The target was bacterial 6-carboxy-5,6,7,8-tetrahydropterin synthase.

Target sequence: MSLSTTSEIRVTRVVDFCAAHRYHSDALSEEENARLFGKCHRPHGHGHNYRLEVTVGGPVDPITGMVINLADLDRILREQVIDQLDHSFLNHDIDHFAAVVPTTENIVLWLVDMLEPVLGAIGVSLRHLRLHESDTLFAEVEL

Starting antibody Fv, with heavy (HC) and light (LC) chains each numbered sequentially: VH: EVQLVESGGGLVQPGGSLRLSCAASGYNIKHYKINWVRQAPGKGLEWMGWIIAAGNYAIYADSVKGRFTFSLDTSKSTAYLQMNSLRAEDTAVYYCARENKKRQRSYWGQGTLVTVSS VL: DIQMTQSPSSLSASVGDRVTITCKASQNIGFLLAWYQQKPGKAPKALIYSFNSLESGVPYRFSGSGSGTDFTLTISSLQPEDFATYYCQQSFDKTSTFGQGTKVEIK

A model of the two together, with the target as the first chain:
């Protein structure tokens, strides 16, 4: 048995949400914030329609034929991603982003920490996240 | 289930120091503020500040700046409150709490009593 | 600092009464107000967040209203278990402030 039940198959689920944010760091002067972040530093914030691609991996279960039950994956993404981020102002509504600039990169890192343990608890591994801030801009991480 | 449990309270003399602990379970404390709130006997609630793990970033109420320090040990899922130069008016029950900001429940510990007395 | 002033400081009411408690902020805090209930010897229990959203498990007789500087907690039909002290809390910016509390006594 060379390619058997130990082979990893990846499944990707895509979810959408909208959120607003502002780029500001208390470690920087106001002049430095304005210079470095430009329009992203405007005090009332700005928003994006985000698209998140979540890739999990694991063996195909020999009884069910699945890597993961998609209903379970959808529930996890609803609870951990949508319910927290959708229609939020990240700097205020997400405690982490009171201290960390809510860049696309930092949102991806936050999502890894939120999703990895919950997915692991149901027997699959988080393998890749890609977060699109627009049709032409994304950040991603391979795990 | 999310739980917060304070410990380390007790009797201490004026001018002394004490470190309180807030053990968190059921969630990842790395991404959530831990607030400290105190309540002197027979008095109302007083917000003291909060800390989050990222960058050891903390905000303090004016009443405790300079004398009190928040810290976190994410590996032990525990927040700490270091209190120095204690005064009689610091006598209170000390709570740690995670506030509800959106669809997330708030959680409070049971409190730990600090008594500053000769 | 943003000051939060609650009214009244205390009140007495009968089971079944409609009770209102007000909270006034010294400046506009938008919708960033929470309400807490505290019984003697216990930790505070959150009732309402974002001025009018009920915490999970809180009975529907509790409701919040207001905006800006003026906020109200209403108990539509007071029950014996509602004997407690109630606090408002603002979290408008990075800092926070509690009101001084309103003690509700059952006649």

All structures and outcomes here were computed, and none was measured at the bench.

Design 1 carried HC p.Tyr32Thr in CDR-H1, where the tyrosine had only grazed target Asp95. For this mutation, predicted binding to the target was lower, and the starting Fv remained the parent. Threonine made the same marginal contact, so the contacts did not explain the loss. The aromatic ring may have helped support the loop.

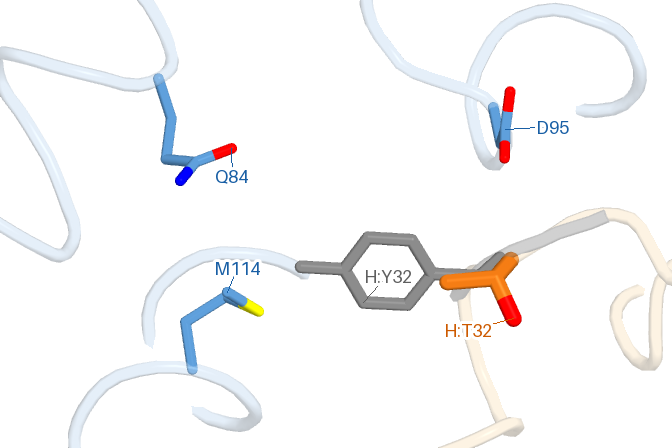
HC p.Tyr32Thr, with the old side chain in gray, the new one in orange and target Gln84, Asp95 and Met114 in blue. Each close-up shows one of several predicted models, with close polar atoms joined by dashes; a bond that most other predictions lack is treated as absent in the text.

Design 2 carried HC p.Tyr32His, replacing the same tyrosine at the edge of target Asp95. The computed call was that binding stayed about flat, and the parent was kept. Histidine also just brushed Asp95, while HC Ile52 picked up packing against target Ala99. Since histidine was tolerated and threonine was not, a flat ring seemed to matter at this position.

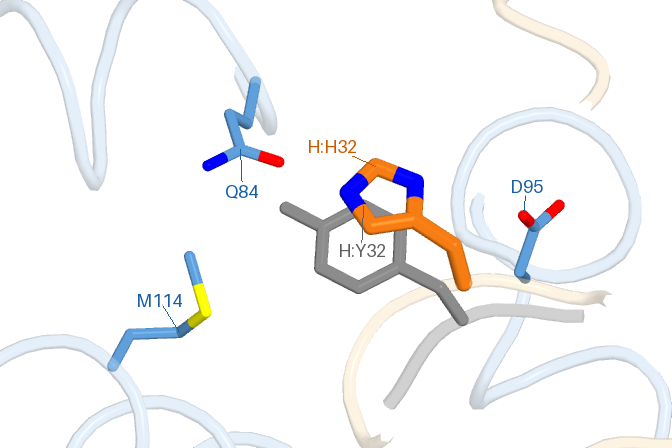
HC p.Tyr32His beside target Gln84, Asp95 and Met114.

Design 3 carried HC p.Arg103Lys in CDR-H3, where the arginine had packed against target Asp83 and formed a salt bridge with it. The modelled interface after this mutation was plausibly more stable, and the design became the parent. Lysine kept both the packing and the salt bridge, leaving no new contact to account for the gain. Its smaller charged group may have fitted more easily beside the carboxylate.

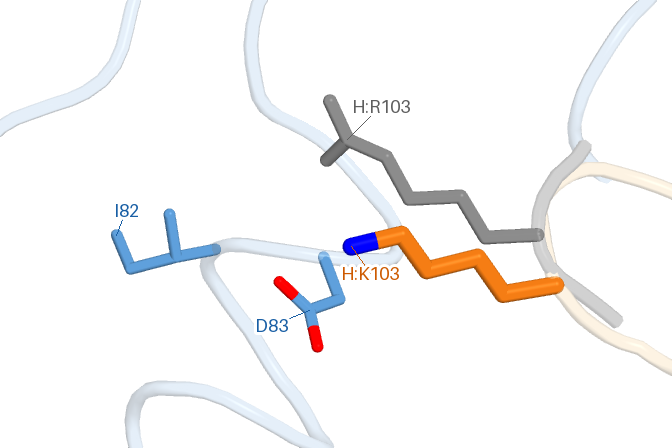
HC p.Arg103Lys with target Ile82 and Asp83.

Design 4 carried HC p.His31Tyr in CDR-H1. In the parent, the histidine had rested against target Asp113 and Met114. Bearing the substitution, the binder was predicted to bind with essentially unchanged strength, and the mutation was not adopted. Tyrosine kept that packing, extended it to target His96 and Trp110, and hydrogen-bonded to Asp113. However, HC Lys30 lost its salt bridge to that same aspartate, so the gains and the loss may have cancelled.

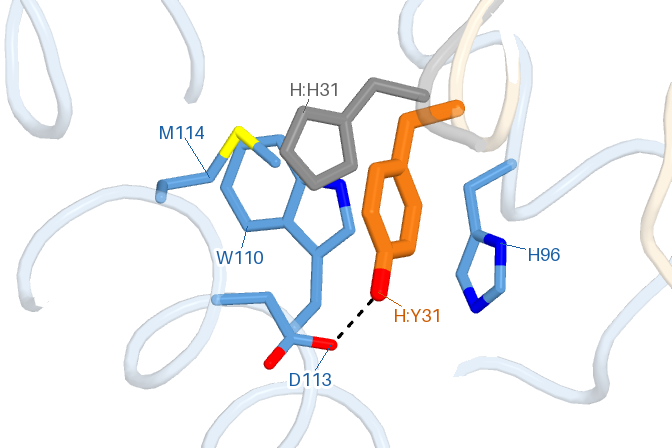
HC p.His31Tyr among target His96, Trp110, Asp113 and Met114.

Design 5 carried HC p.Lys33Ala in CDR-H1, where the lysine had lain against target Asp95 and hydrogen-bonded to it through its own backbone. The mutation was predicted to be strongly unfavorable for binding and was dropped. The variant could not be placed reliably on the target, so its contacts were unknown. Alanine could in principle still make the backbone bond, which pointed to the lost side-chain length or positive charge as the likely cause.

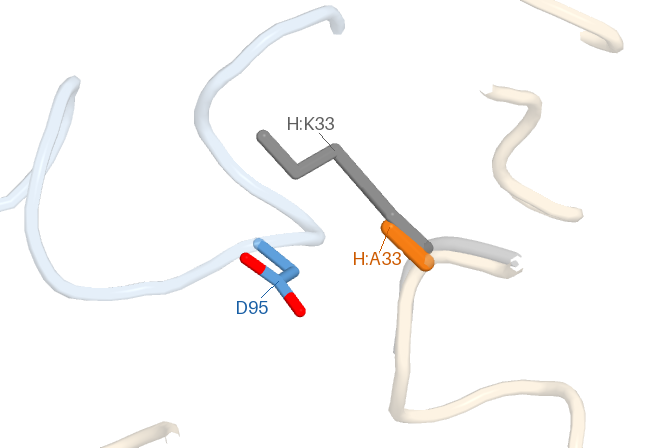
HC p.Lys33Ala laid onto the parent's pose, with target Asp95.

Design 6 carried LC p.Lys94Ile in CDR-L3, replacing a lysine that had formed a salt bridge with target Asp26. For this mutation, expected binding was much lower, and the parent stood. No dependable binding geometry emerged. A branched hydrocarbon could neither pair with a carboxylate nor donate a side-chain hydrogen bond, so the light chain had probably lost its polar anchor.

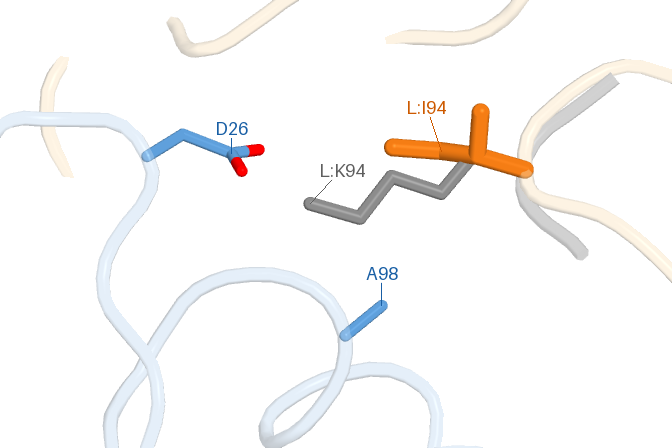
LC p.Lys94Ile superimposed on the parent's pose, with target Asp26 and Ala98.

Design 7 carried HC p.Ile52Leu in CDR-H2, where the parent's isoleucine had touched target Ala99. The computed call was that binding went up, and this design became the parent. Leucine retained the Ala99 contact and also packed against target Asp95 and His96. The two isomers were alike in size and hydrophobicity, so shape was the likely reason. Moving the branch one carbon farther from the backbone apparently let the side chain settle better against this helical stretch.

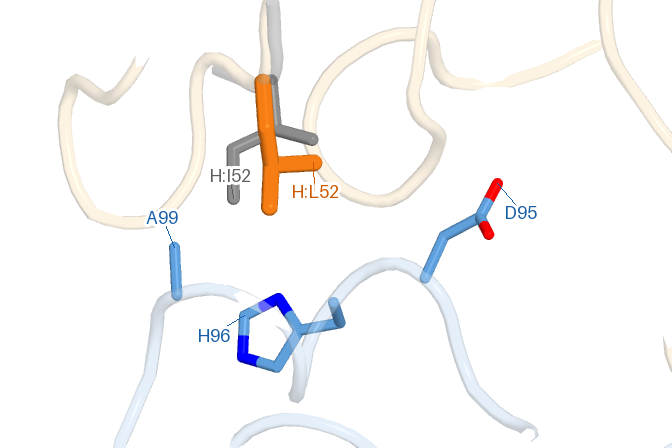
HC p.Ile52Leu with target Asp95, His96 and Ala99.

Design 8 carried HC p.Lys101Arg in CDR-H3, where the lysine had hydrogen-bonded to the backbone of target His92. The modelled interface was plausibly about as stable as before, and lysine was retained. Arginine preserved the hydrogen bond, leaned on target Asp93 and formed a salt bridge with target Asp95. These additions brought no clear benefit, perhaps because stripping water from the charged groups cost about as much as their pairing returned.

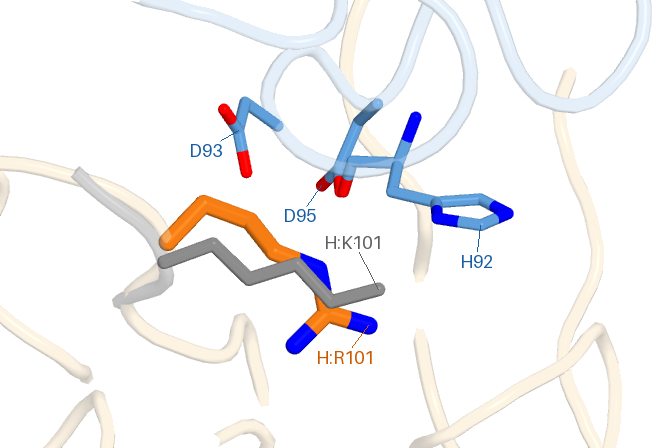
HC p.Lys101Arg near target His92, Asp93 and Asp95.

Design 9 carried HC p.Lys33Asn, at the lysine that had met target Asp95 through packing and a backbone hydrogen bond. Bearing this substitution, the binder was predicted to bind far less strongly, and the parent was kept. Asparagine preserved both interactions, and HC Lys101 even gained a salt bridge to Asp95, so the contacts did not explain the drop. Together with the alanine result, it suggested that this acidic surface needed the charge or reach of lysine.

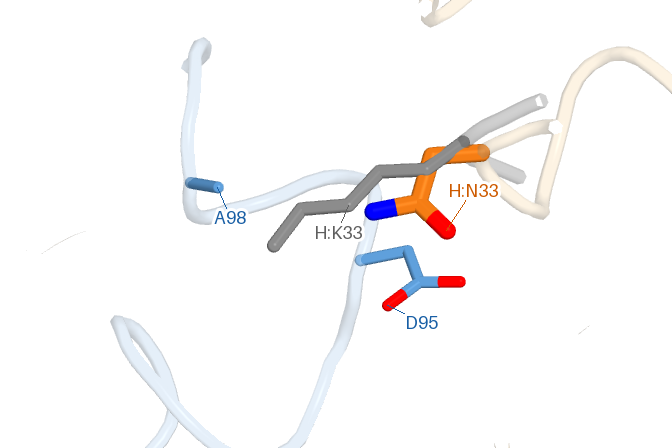
HC p.Lys33Asn beside target Asp95 and Ala98.

Design 10 carried HC p.Tyr57Trp in CDR-H2. The tyrosine had hydrogen-bonded to target Asp26 and packed against both that residue and target Ala99. The mutation was computed to be unfavorable for binding and was discarded. Tryptophan lay against target Ala98 and Ala99 but no longer engaged Asp26. HC Trp50 also lost contact with Ala98, and HC Leu52 with target His96. The larger ring had probably given up a useful polar interaction while crowding its neighbors.

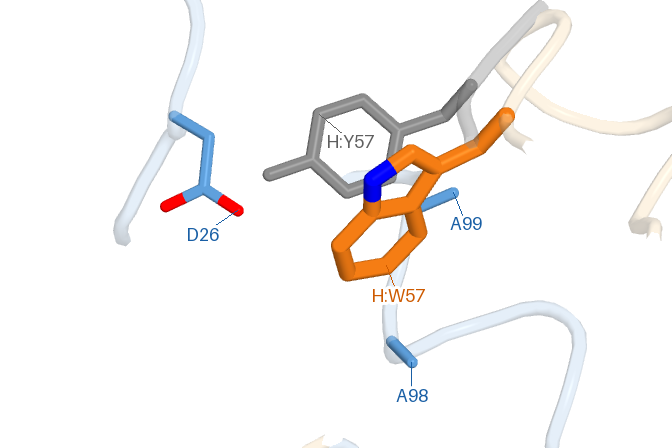
HC p.Tyr57Trp with target Asp26, Ala98 and Ala99.

Design 11 carried HC p.Lys33Gly, again replacing the lysine that had packed against target Asp95 and bonded to it through the backbone. For this mutation, predicted binding was far lower, and the parent was unchanged. The modelled complex was too uncertain for contacts to be assigned. Like alanine and asparagine, glycine lacked the long, positively charged side chain, which was the likeliest shared cause. It may also have loosened the loop.

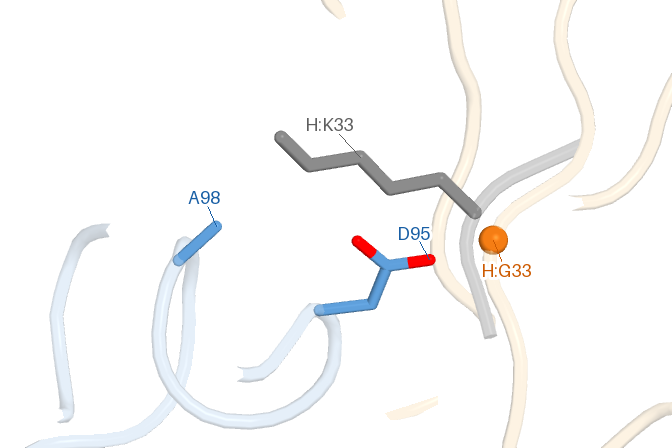
HC p.Lys33Gly overlaid on the parent's pose, with target Asp95 and Ala98.

Design 12 carried HC p.His31Trp. In the current parent, the histidine had packed against target His96, Trp110, Asp113 and Met114, hydrogen-bonded to His96 and Asp113, and shared a backbone-to-backbone hydrogen bond with His96. The computed call was that binding went down, so histidine stayed. Tryptophan kept the packing but none of the hydrogen bonds. HC Trp50 and HC Ala54 lost contact with target Ala98 and His96, respectively, although HC Lys101 gained a salt bridge to target Asp95. The site seemed to reward hydrogen bonding over bulk, consistent with its tolerance of tyrosine, which had bonded to Asp113.

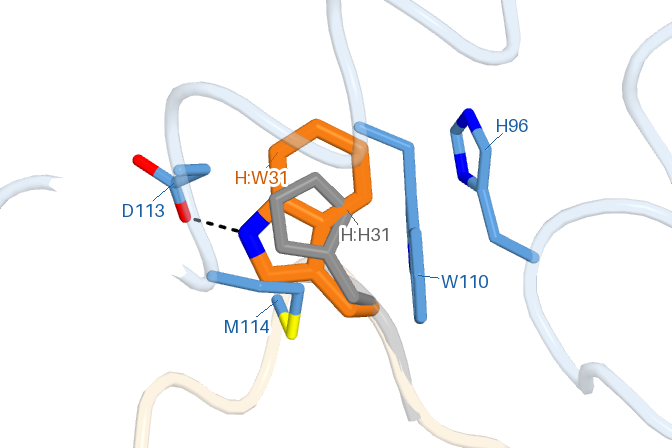
HC p.His31Trp among target His96, Trp110, Asp113 and Met114.

Design 13 carried HC p.Leu52Lys, at the leucine that had rested on target Asp95, His96 and Ala99. The interface after this mutation was predicted to be much less stable, and leucine was kept. No trustworthy arrangement of the complex was obtained. Despite the nearby aspartate, this spot probably called for a compact nonpolar side chain, and partly burying an ammonium group there may have been costly.

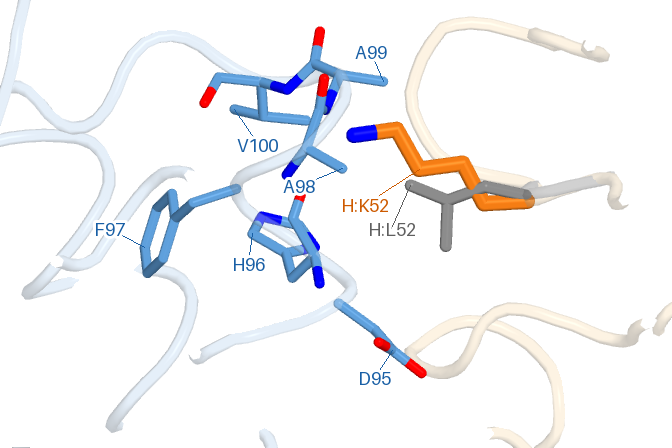
HC p.Leu52Lys laid onto the parent's pose, with target Asp95, His96, Phe97, Ala98, Ala99 and Val100.

Design 14 carried LC p.Phe92Asn in CDR-L3, where the phenylalanine had made only glancing contact with target His92. Bearing the substitution, the binder was expected to bind about as strongly as the parent, and the mutation was not carried forward. Asparagine had no persistent contact with the target, while neighboring LC Asp93 came to rest against target His92. The phenyl ring had apparently contributed little, or its neighbor made up the difference.

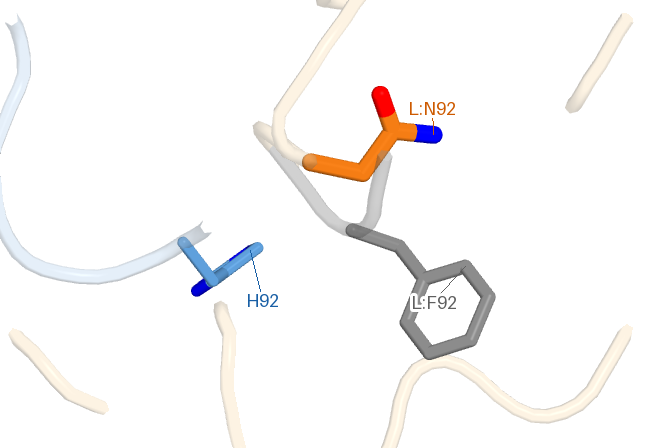
LC p.Phe92Asn beside target His92.

Design 15 carried HC p.Tyr57Arg, replacing the tyrosine that had hydrogen-bonded to target Asp26 and lain against it and target Ala99. The mutation was predicted to be favorable for binding, and the design became the parent. Arginine kept the packing and formed a salt bridge with Asp26. Elsewhere, HC Lys102 gained a hydrogen bond to target Ser88, and HC Trp50 lost contact with target Ala98. Charge pairing was the likely benefit, since tryptophan at this position had also cost the HC Trp50 contact but had failed to engage Asp26.

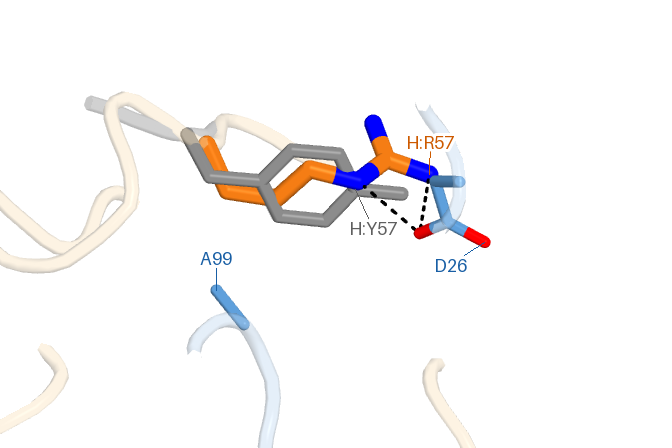
HC p.Tyr57Arg with target Asp26 and Ala99.

Design 15 was the best overall, combining HC p.Ile52Leu/p.Tyr57Arg/p.Arg103Lys with an unchanged LC. Its predicted binding was far better than that of the starting Fv, and its interface was modelled with confidence.

Final sequence: VH: EVQLVESGGGLVQPGGSLRLSCAASGYNIKHYKINWVRQAPGKGLEWMGWILAAGNRAIYADSVKGRFTFSLDTSKSTAYLQMNSLRAEDTAVYYCARENKKKQRSYWGQGTLVTVSS VL: DIQMTQSPSSLSASVGDRVTITCKASQNIGFLLAWYQQKPGKAPKALIYSFNSLESGVPYRFSGSGSGTDFTLTISSLQPEDFATYYCQQSFDKTSTFGQGTKVEIK

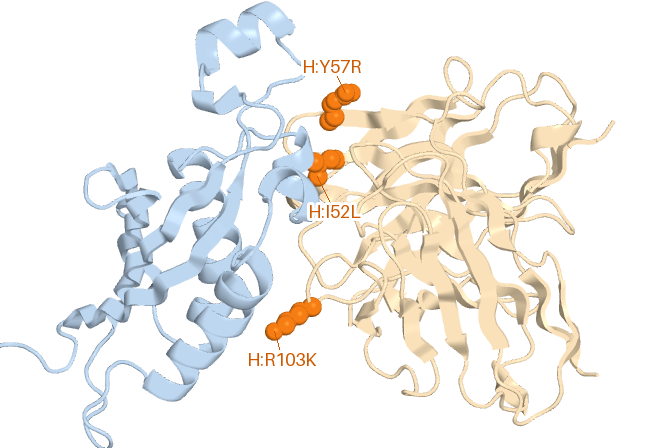
The whole final complex, with the target in pale blue, the binder in pale orange and the side chains that differ from the start as orange spheres.

Overall, the predictions favored a binder that met this acidic surface with well-placed positive charges. In the final model, HC Lys30 paired with target Asp113, HC Arg57 with target Asp26, HC Lys101 with target Asp95, and HC Lys103 with target Asp83. Lysine was preferred to arginine at HC 103, whereas either served at HC 101. HC Lys33, against target Asp95, tolerated none of the replacements tried. Lysine was also strongly favored over isoleucine at LC 94, although its partner shifted from target Asp26 to the backbone of target Ala98. HC Lys102 hydrogen-bonded to target Asp86 and Ser88, and HC Gln104 to target Gln84, but like HC Lys30 they were never varied.

Alongside these charges, the predictions favored a close fit. That meant leucine at HC 52 against target Asp95 and His96, and histidine or tyrosine at HC 31, packing against target Trp110 and Met114 while hydrogen-bonding to target Asp113. A ring was preferred at HC 32 despite its slight contact, while LC 92 accepted either phenylalanine or asparagine. The changes to avoid, by these predictions, were shorter neutral residues at HC 33, a hydrocarbon in place of LC Lys94, a positive charge at HC 52, and tryptophan at HC 31 or HC 57, where added bulk came at the expense of hydrogen bonds.